# A nanobody against a Saccharobesus litoralis HPt domain

The target was the HPt domain-containing protein of Saccharobesus litoralis.

Target sequence: MAGDDLFYVKLRALQDSEKHATVNIDAISEFTGNLSKNELNDLLDQYLQSWRAKHQDMQAAVSNEDFKLLKRLSHSLKSSAVCLGAKKVELLALLLERLCDKKNIPVKKVNVATLALLEQLAMVTQKIQQAIQNEH

Starting nanobody, numbered sequentially along the chain: QVQLQESGGGLVQPGGSLRLSCIASGRTFSIVATGWFRQVPGKERTFVSGIDADGVFTYYVNSVKGRFTISRDRAKNTVYLQMNSLKPEDTAVYYCAAKSYDTPGGYWGQGTQVTVSS

Here is the predicted structure of the unmutated complex.
Amino acid sequence: MAGDDLFYVKLRALQDSEKHATVNIDAISEFTGNLSKNELNDLLDQYLQSWRAKHQDMQAAVSNEDFKLLKRLSHSLKSSAVCLGAKKVELLALLLERLCDKKNIPVKKVNVATLALLEQLAMVTQKIQQAIQNEH
Amino acid sequence: QVQLQESGGGLVQPGGSLRLSCIASGRTFSIVATGWFRQVPGKERTFVSGIDADGVFTYYVNSVKGRFTISRDRAKNTVYLQMNSLKPEDTAVYYCAAKSYDTPGGYWGQGTQVTVSS
């Protein structure tokens, strides 16, 4: 299998994996320790606001082929994804960060990986929003 | 492996200010978030503030919002907690903690005492 074909096969497998939950909100408690329900919801809302801004910035970065910015955004998302237990976001962000660090940037792979990451961000954002609403 | 060293604690009057520092060494590239916790004797350690590896996302519990500011200096591998308008209820041992993708329990410093008293 050629190297490009293997990349797209692995990307699809990651997107379709049932191995990784979309988000694990209990993972944030491993970082913060004991928070009240109100404090947890406030923290989750701060994550939502930050991730929505990041989503918009990544859309602009990929459209402008600003790979330096895209690398920085991917690195930041990778870090926050660990805190939220958003393993697919973590792995997609790592992949995108590595693609944007290459000497010759593979633009087609970057575009596809970016779209996959943005889709996953939207899914996580929706689940966090629902979790805040359901905890009343 | 990551080592964390806090400094900057001390005795201060109400309304005063202190700046805590947390210097990280070792495999610092593995750190995804750094936070400050505090503990009063006989009580559980509680979260105060956190910052992600890039310094873009900052988080505060409500009791310190507007008074405390977390920041980082990436060149020095140091996270700061600027504590202003200190109150007696801020008296605690303050711990720096780092969440890493390679160690589930994370890393902790030794703690630094902050005492706010007349």

All structures and all effects of mutation described here were computed predictions, not measurements.

## Proline in place of Val32, arginine in place of Lys99

The binder's Val32, in CDR1, lay against the target's Ser79 and Val82. Its Lys99, in CDR3, formed a salt bridge with target Glu30 and touched Phe31, Val82 and Cys83. Predicted affinity was lower for the double mutant, so the starting design remained the parent. No reliable binding pose emerged, and neither mutation could be blamed alone.

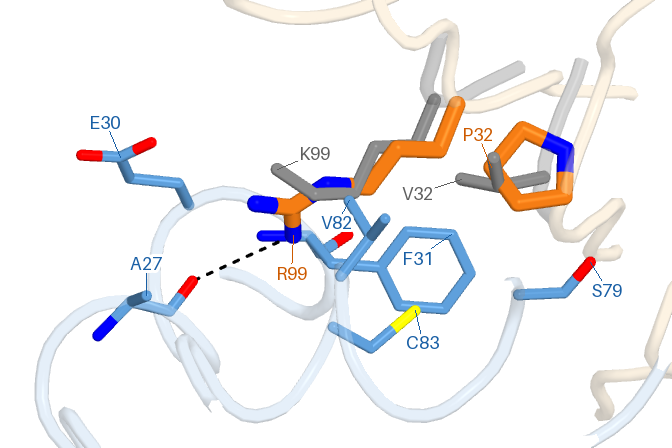
Positions 32 and 99, with the old valine and lysine in gray, the new proline and arginine in orange, and target residues including Glu30, Phe31 and Val82 in blue. In every panel, a dashed line is a polar contact in that particular model; the text goes by what most predictions agree on, which may be fewer bonds.

## Serine in place of Val32, leucine in place of Thr34

Both mutations fell in CDR1, where Val32 met target Ser79 and Val82, and Thr34 grazed target Phe31. Together they lowered predicted affinity. The mutant could not be placed with confidence, leaving the cause unresolved.

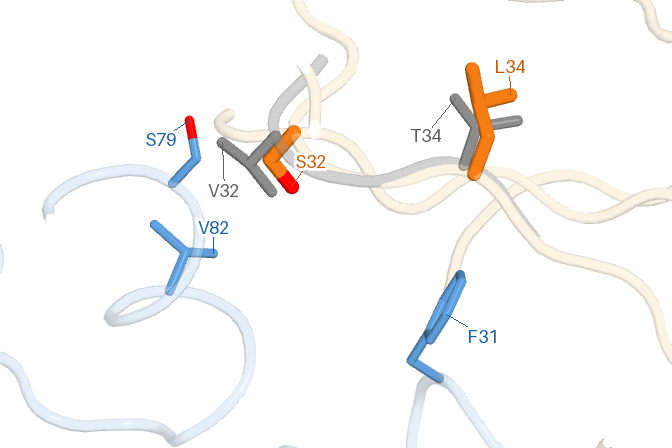
Serine at 32 and leucine at 34, with target Phe31, Ser79 and Val82.

## Leucine in place of Val32

This mutation alone enlarged the side chain facing target Ser79 and Val82. Predicted affinity fell. The pose was uncertain, but since leucine is also nonpolar, valine's size or shape probably mattered.

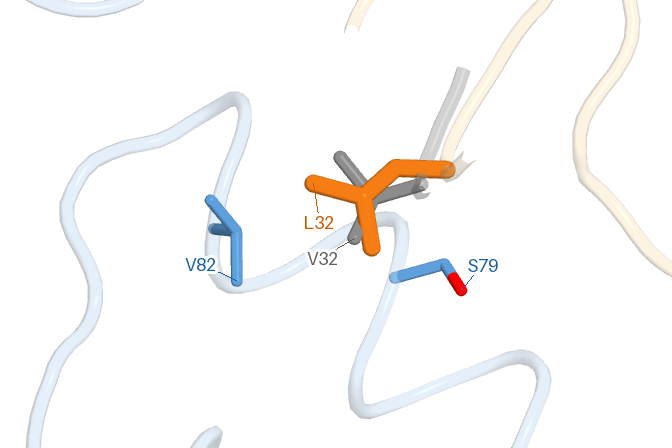
Leucine at 32, with target Ser79 and Val82.

## Asparagine in place of Lys99

A short, neutral amide replaced the lysine that paired with target Glu30. The mutant had lower predicted affinity than the parent. No dependable pose was found; losing the charge, or the long chain that reached target Phe31, may have been responsible.

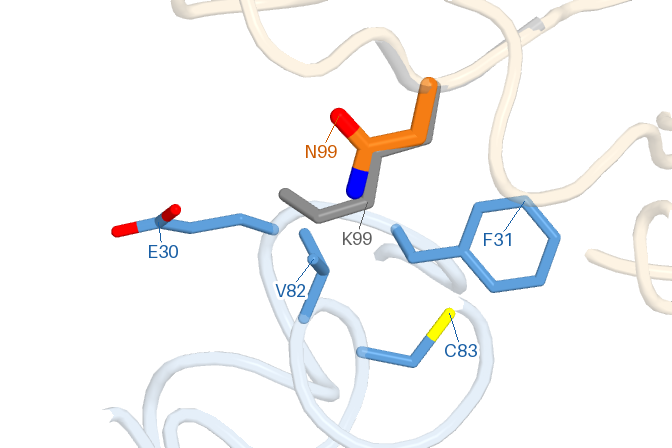
Asparagine at 99, laid onto the parent's pose, with target Glu30, Phe31, Val82 and Cys83.

## Asparagine in place of Phe57, methionine in place of Lys99

Phe57, in CDR2, rested on target Ser50, while Lys99 bridged to target Glu30. Predicted affinity dropped, and the binding geometry was unclear. Both losses, the ring and the charge, were possible causes.

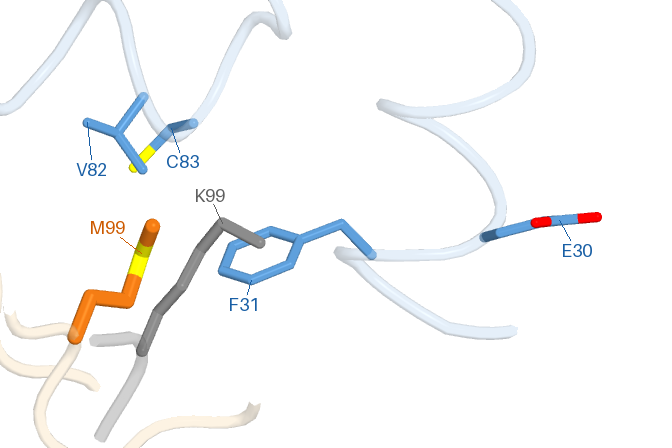
Methionine at 99, with target Glu30, Phe31, Val82 and Cys83.

## Glutamate in place of Asp52

Asp52, in CDR2, was hydrogen-bonded to target Ser76. Predicted affinity was far higher with glutamate, and this mutant became the parent.

Glu52 hydrogen-bonded to target Tyr47 and Ser80 and nestled against both. The extra methylene probably carried the same charge to better-placed hydroxyl groups. Elsewhere, binder Val61 gained contact with target Glu39, while binder Glu44 lost its hydrogen bond to target Asn34.

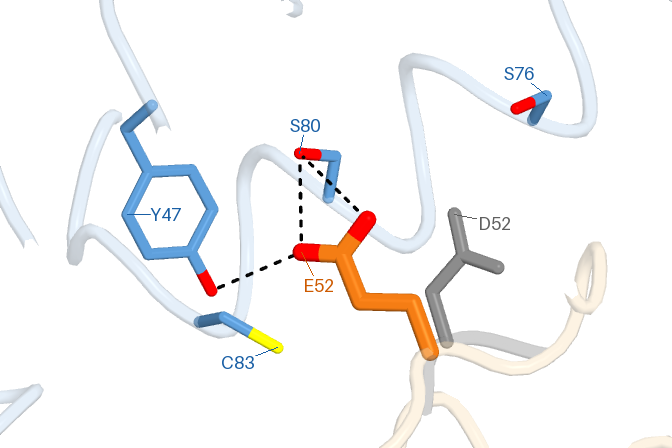
Glutamate at 52, with target Tyr47, Ser76, Ser80 and Cys83.

## Arginine in place of Glu52, aspartate in place of Tyr101

Glu52 held target Tyr47 and Ser80. Tyr101, in CDR3, lay against target Lys78 and Val82 and hydrogen-bonded to Ser79. Replacing both made predicted affinity far lower, with no trustworthy pose. A bulky cation plausibly suited the glutamate's site poorly, although the aspartate may also have contributed.

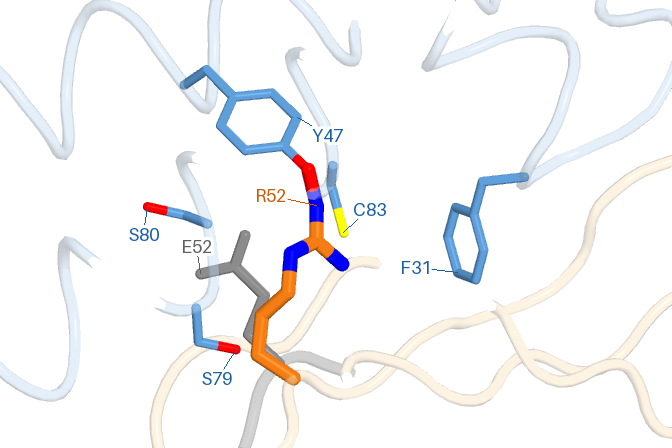
Arginine at 52, with target Phe31, Tyr47, Ser79 and Ser80.

## Valine in place of Glu52

Here a small hydrocarbon replaced the acidic side chain bonded to target Tyr47 and Ser80. Predicted affinity fell steeply. Val52 touched target Ser79 and Ser80 but made no hydrogen bonds, suggesting that nonpolar contact could not stand in for them.

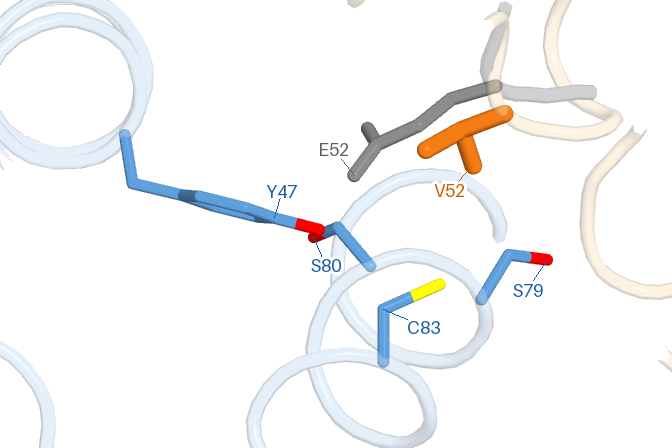
Valine at 52, with target Tyr47, Ser79 and Ser80.

## Aspartate in place of Gly55, isoleucine in place of Phe57

In the parent's CDR2, Gly55 had no persistent partner, and Phe57 lay across target Leu43, Gln46, Tyr47 and Ser50. The pair of mutations raised predicted affinity, and both were carried forward.

Asp55 formed a salt bridge with target Lys54 and a hydrogen bond to Ser50, while Ile57 kept the ring's partners except Leu43. Binder Val32 and Glu52 also reached target Cys83. The new charge pair was a plausible source of the gain, but neither mutation was made alone.

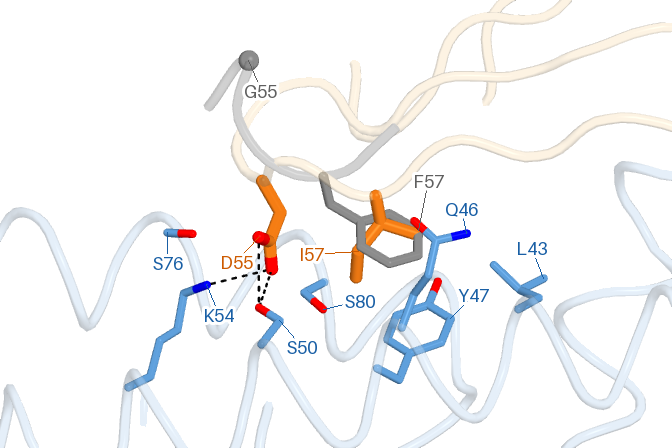
Aspartate at 55 and isoleucine at 57, with target Gln46, Tyr47, Ser50 and Lys54.

## Valine in place of Ile57

Ile57 sat against Gln46, Tyr47 and Ser50 on a target helix. Predicted affinity was essentially unchanged with valine, and the parent kept isoleucine. Val57 retained target Gln46 and Tyr47, so the contact with Ser50 appeared dispensable.

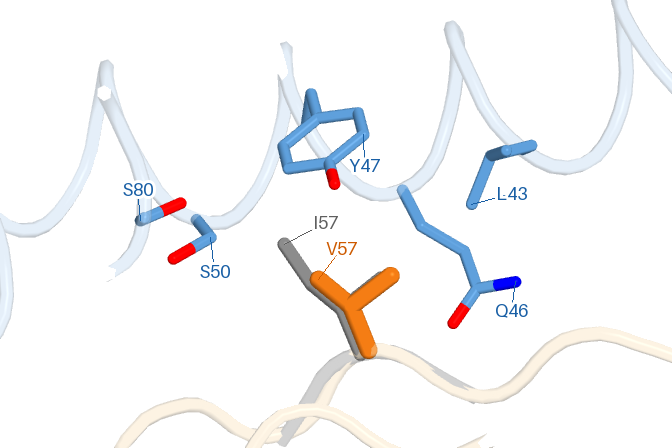
Valine at 57, with target Gln46, Tyr47 and Ser50.

## Methionine in place of Val32

Val32 now touched target Ser79, Val82 and Cys83. Methionine gave lower predicted affinity. It met only Val82 on the target, which suggested, as leucine had, that a longer side chain fitted this site less well.

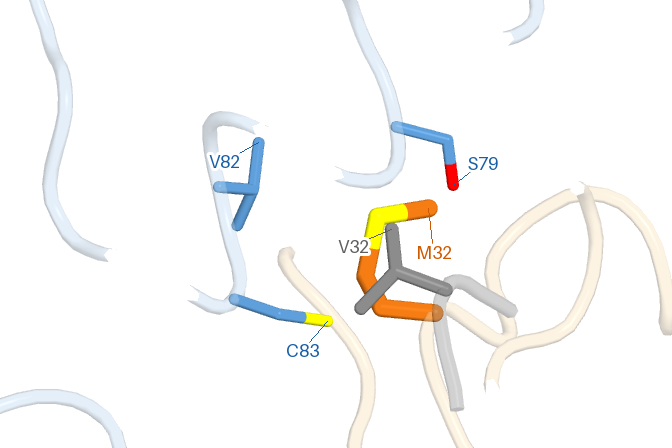
Methionine at 32, with target Ser79, Val82 and Cys83.

## Threonine in place of Tyr101

Tyr101 leaned on target Lys78 and Val82 and hydrogen-bonded to Ser79. Predicted affinity was higher with threonine, and the mutant became the new parent. Thr101 kept only the contact with target Val82. The contacts did not explain the gain, though they implied that the ring and its hydrogen bond were unnecessary.

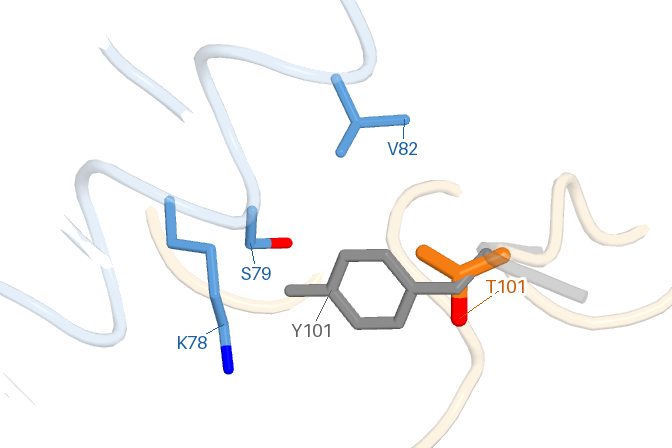
Threonine at 101, with target Lys78, Ser79 and Val82.

## Phenylalanine in place of Asp54, proline in place of Asp55

In CDR2, Asp54 hydrogen-bonded to target His75 and Ser79 and, through its backbone, to Ser76. Asp55 engaged target Ser50 and Lys54. The double mutant's predicted affinity was far lower.

Phe54 touched the same residues without hydrogen bonding, and Pro55 only brushed the surface. Loss of this polar network was the likely cause, though each mutation's share was unknown.

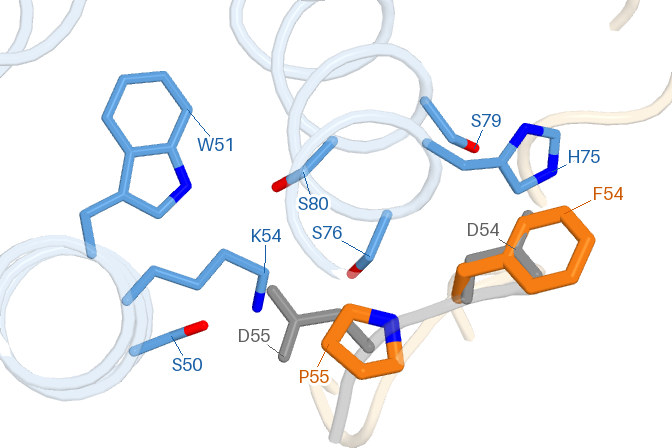
Phenylalanine at 54 and proline at 55, with target Ser50, Lys54, His75, Ser76 and Ser79.

## Isoleucine in place of Val32, proline in place of Gly35

Val32 contacted target Ser79, Val82 and Cys83, while Gly35, also in CDR1, scarcely reached target Phe31. A large drop in predicted affinity followed. Ile32 lost target Cys83, Pro35 remained marginal, and binder Phe37 moved from target Phe31 to Thr32. Proline may have strained the backbone, but its effect could not be separated from isoleucine's.

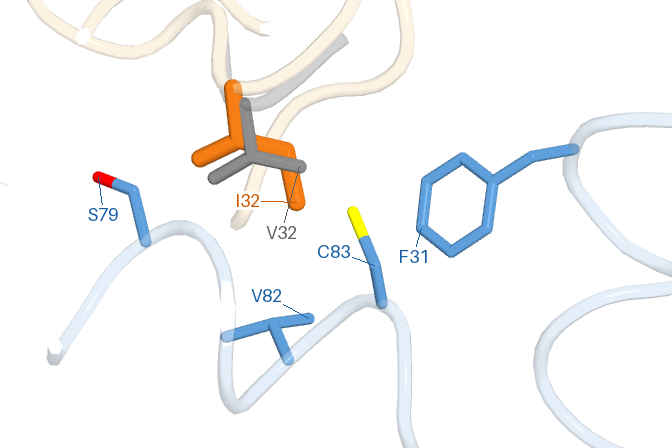
Isoleucine at 32, with target Phe31, Ser79, Val82 and Cys83.

## Serine in place of Ile57

A small polar residue replaced the isoleucine covering target Gln46, Tyr47 and Ser50. Predicted affinity was much lower. The pose shifted, Ser57 hydrogen-bonded to target Lys54, and binder Glu52 no longer lay snugly against target Tyr47 and Cys83. Nonpolar bulk at 57 had probably helped to seat CDR2.

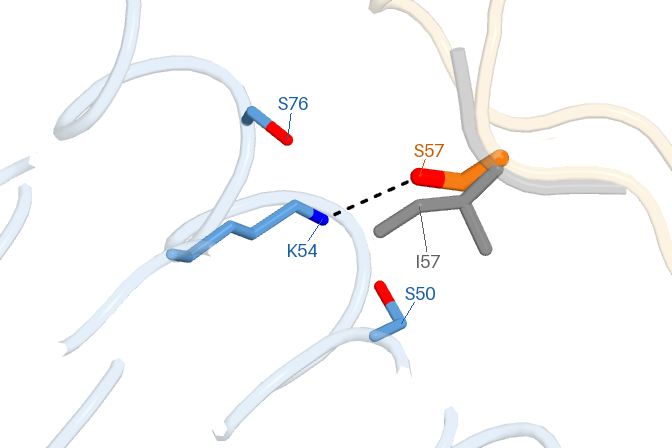
Serine at 57, with the parent laid onto the new pose beside target Ser50, Lys54 and Ser76.

## Aspartate in place of Glu52

This reversion shortened the side chain that bonded to target Tyr47 and Ser80 and touched Cys83. It lowered predicted affinity sharply. Asp52 kept only the hydrogen bond to target Tyr47. With charge unchanged, the result again pointed to reach.

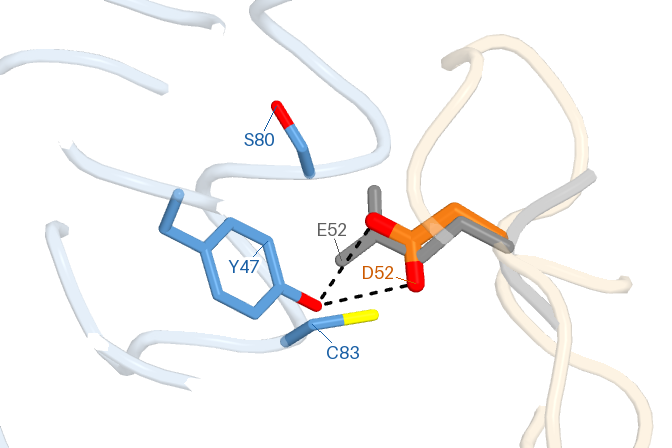
Aspartate at 52, with target Tyr47, Ser80 and Cys83.

## Tyrosine in place of Asp55

Asp55 paired with target Lys54 and hydrogen-bonded to Ser50. With tyrosine, predicted affinity was lower. The ring found no stable partner, and neighbouring binder Asp54 lost its bond to target Ser79, supporting the inference that Asp55 contributed in its own right.

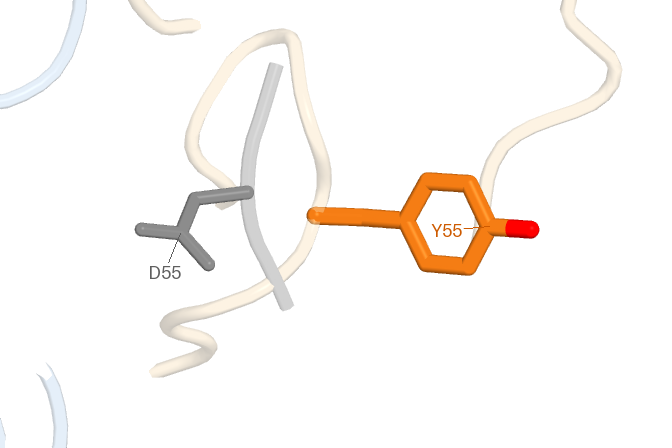
Tyrosine at 55, with the parent laid onto the new pose and no target residue near enough to draw.

## Leucine in place of Ile57

An isomer replaced the isoleucine lying on target Gln46, Tyr47 and Ser50. Predicted affinity came out far lower. Leu57 kept target Gln46 and Tyr47, just as the tolerated valine had, so these contacts did not explain the difference. Branching at the beta carbon, shared by valine and isoleucine, may have mattered.

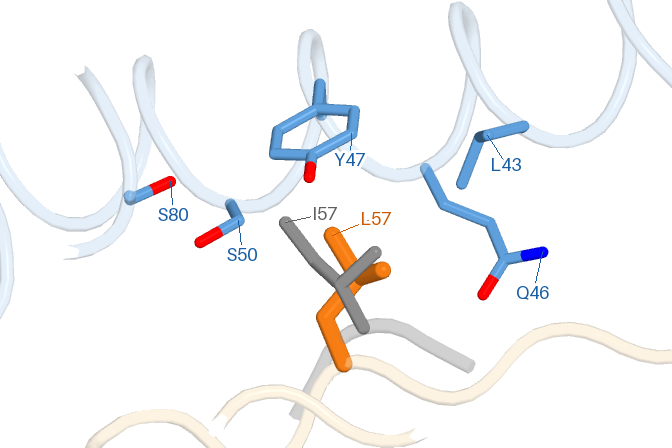
Leucine at 57, with target Leu43, Gln46, Tyr47 and Ser50.

## The final design

The best design carried glutamate in place of Asp52, aspartate in place of Gly55, isoleucine in place of Phe57 and threonine in place of Tyr101. Its predicted affinity was far higher than the starting nanobody's, and its interface was modelled with confidence.

Final sequence: QVQLQESGGGLVQPGGSLRLSCIASGRTFSIVATGWFRQVPGKERTFVSGIEADDVITYYVNSVKGRFTISRDRAKNTVYLQMNSLKPEDTAVYYCAAKSTDTPGGYWGQGTQVTVSS

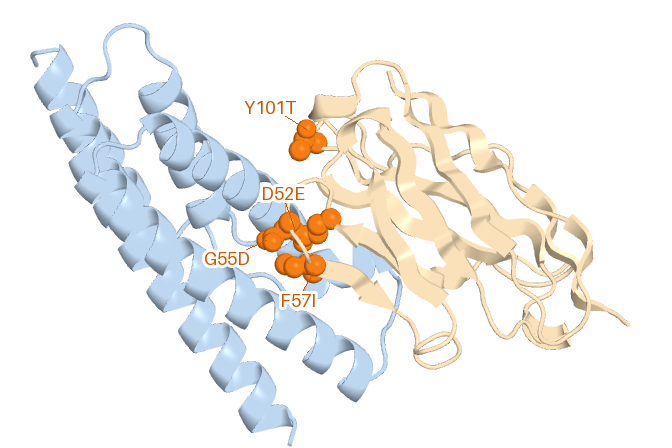
The final complex, with the target in pale blue, the binder in pale orange and the mutated side chains as orange spheres.

## What the predictions favored

The predictions favored an acidic CDR2 facing polar groups on the target's helices. Position 52 called for glutamate, long enough to reach both target Tyr47 and Ser80. Aspartate at 54 engaged target His75 and Ser79, and aspartate at 55 met target Ser50 and Lys54.

Compact, beta-branched residues suited the neighbouring sites: isoleucine or valine at 57 against target Gln46 and Tyr47, and valine at 32 and threonine at 101 against target Val82. Binder Lys99 was best retained, although it finally touched only target Phe31. The framework added contacts that were never tested by mutation, including Phe37 with target Phe31, Phe47 with target Thr32 and Leu35, and Lys65 with target Asp42.

The predictions disfavored a shorter or nonpolar residue at 52, tyrosine at 55, serine or leucine at 57, longer side chains at 32 and asparagine at 99. Every mutant that introduced a proline also had lower predicted affinity, though each carried a second mutation.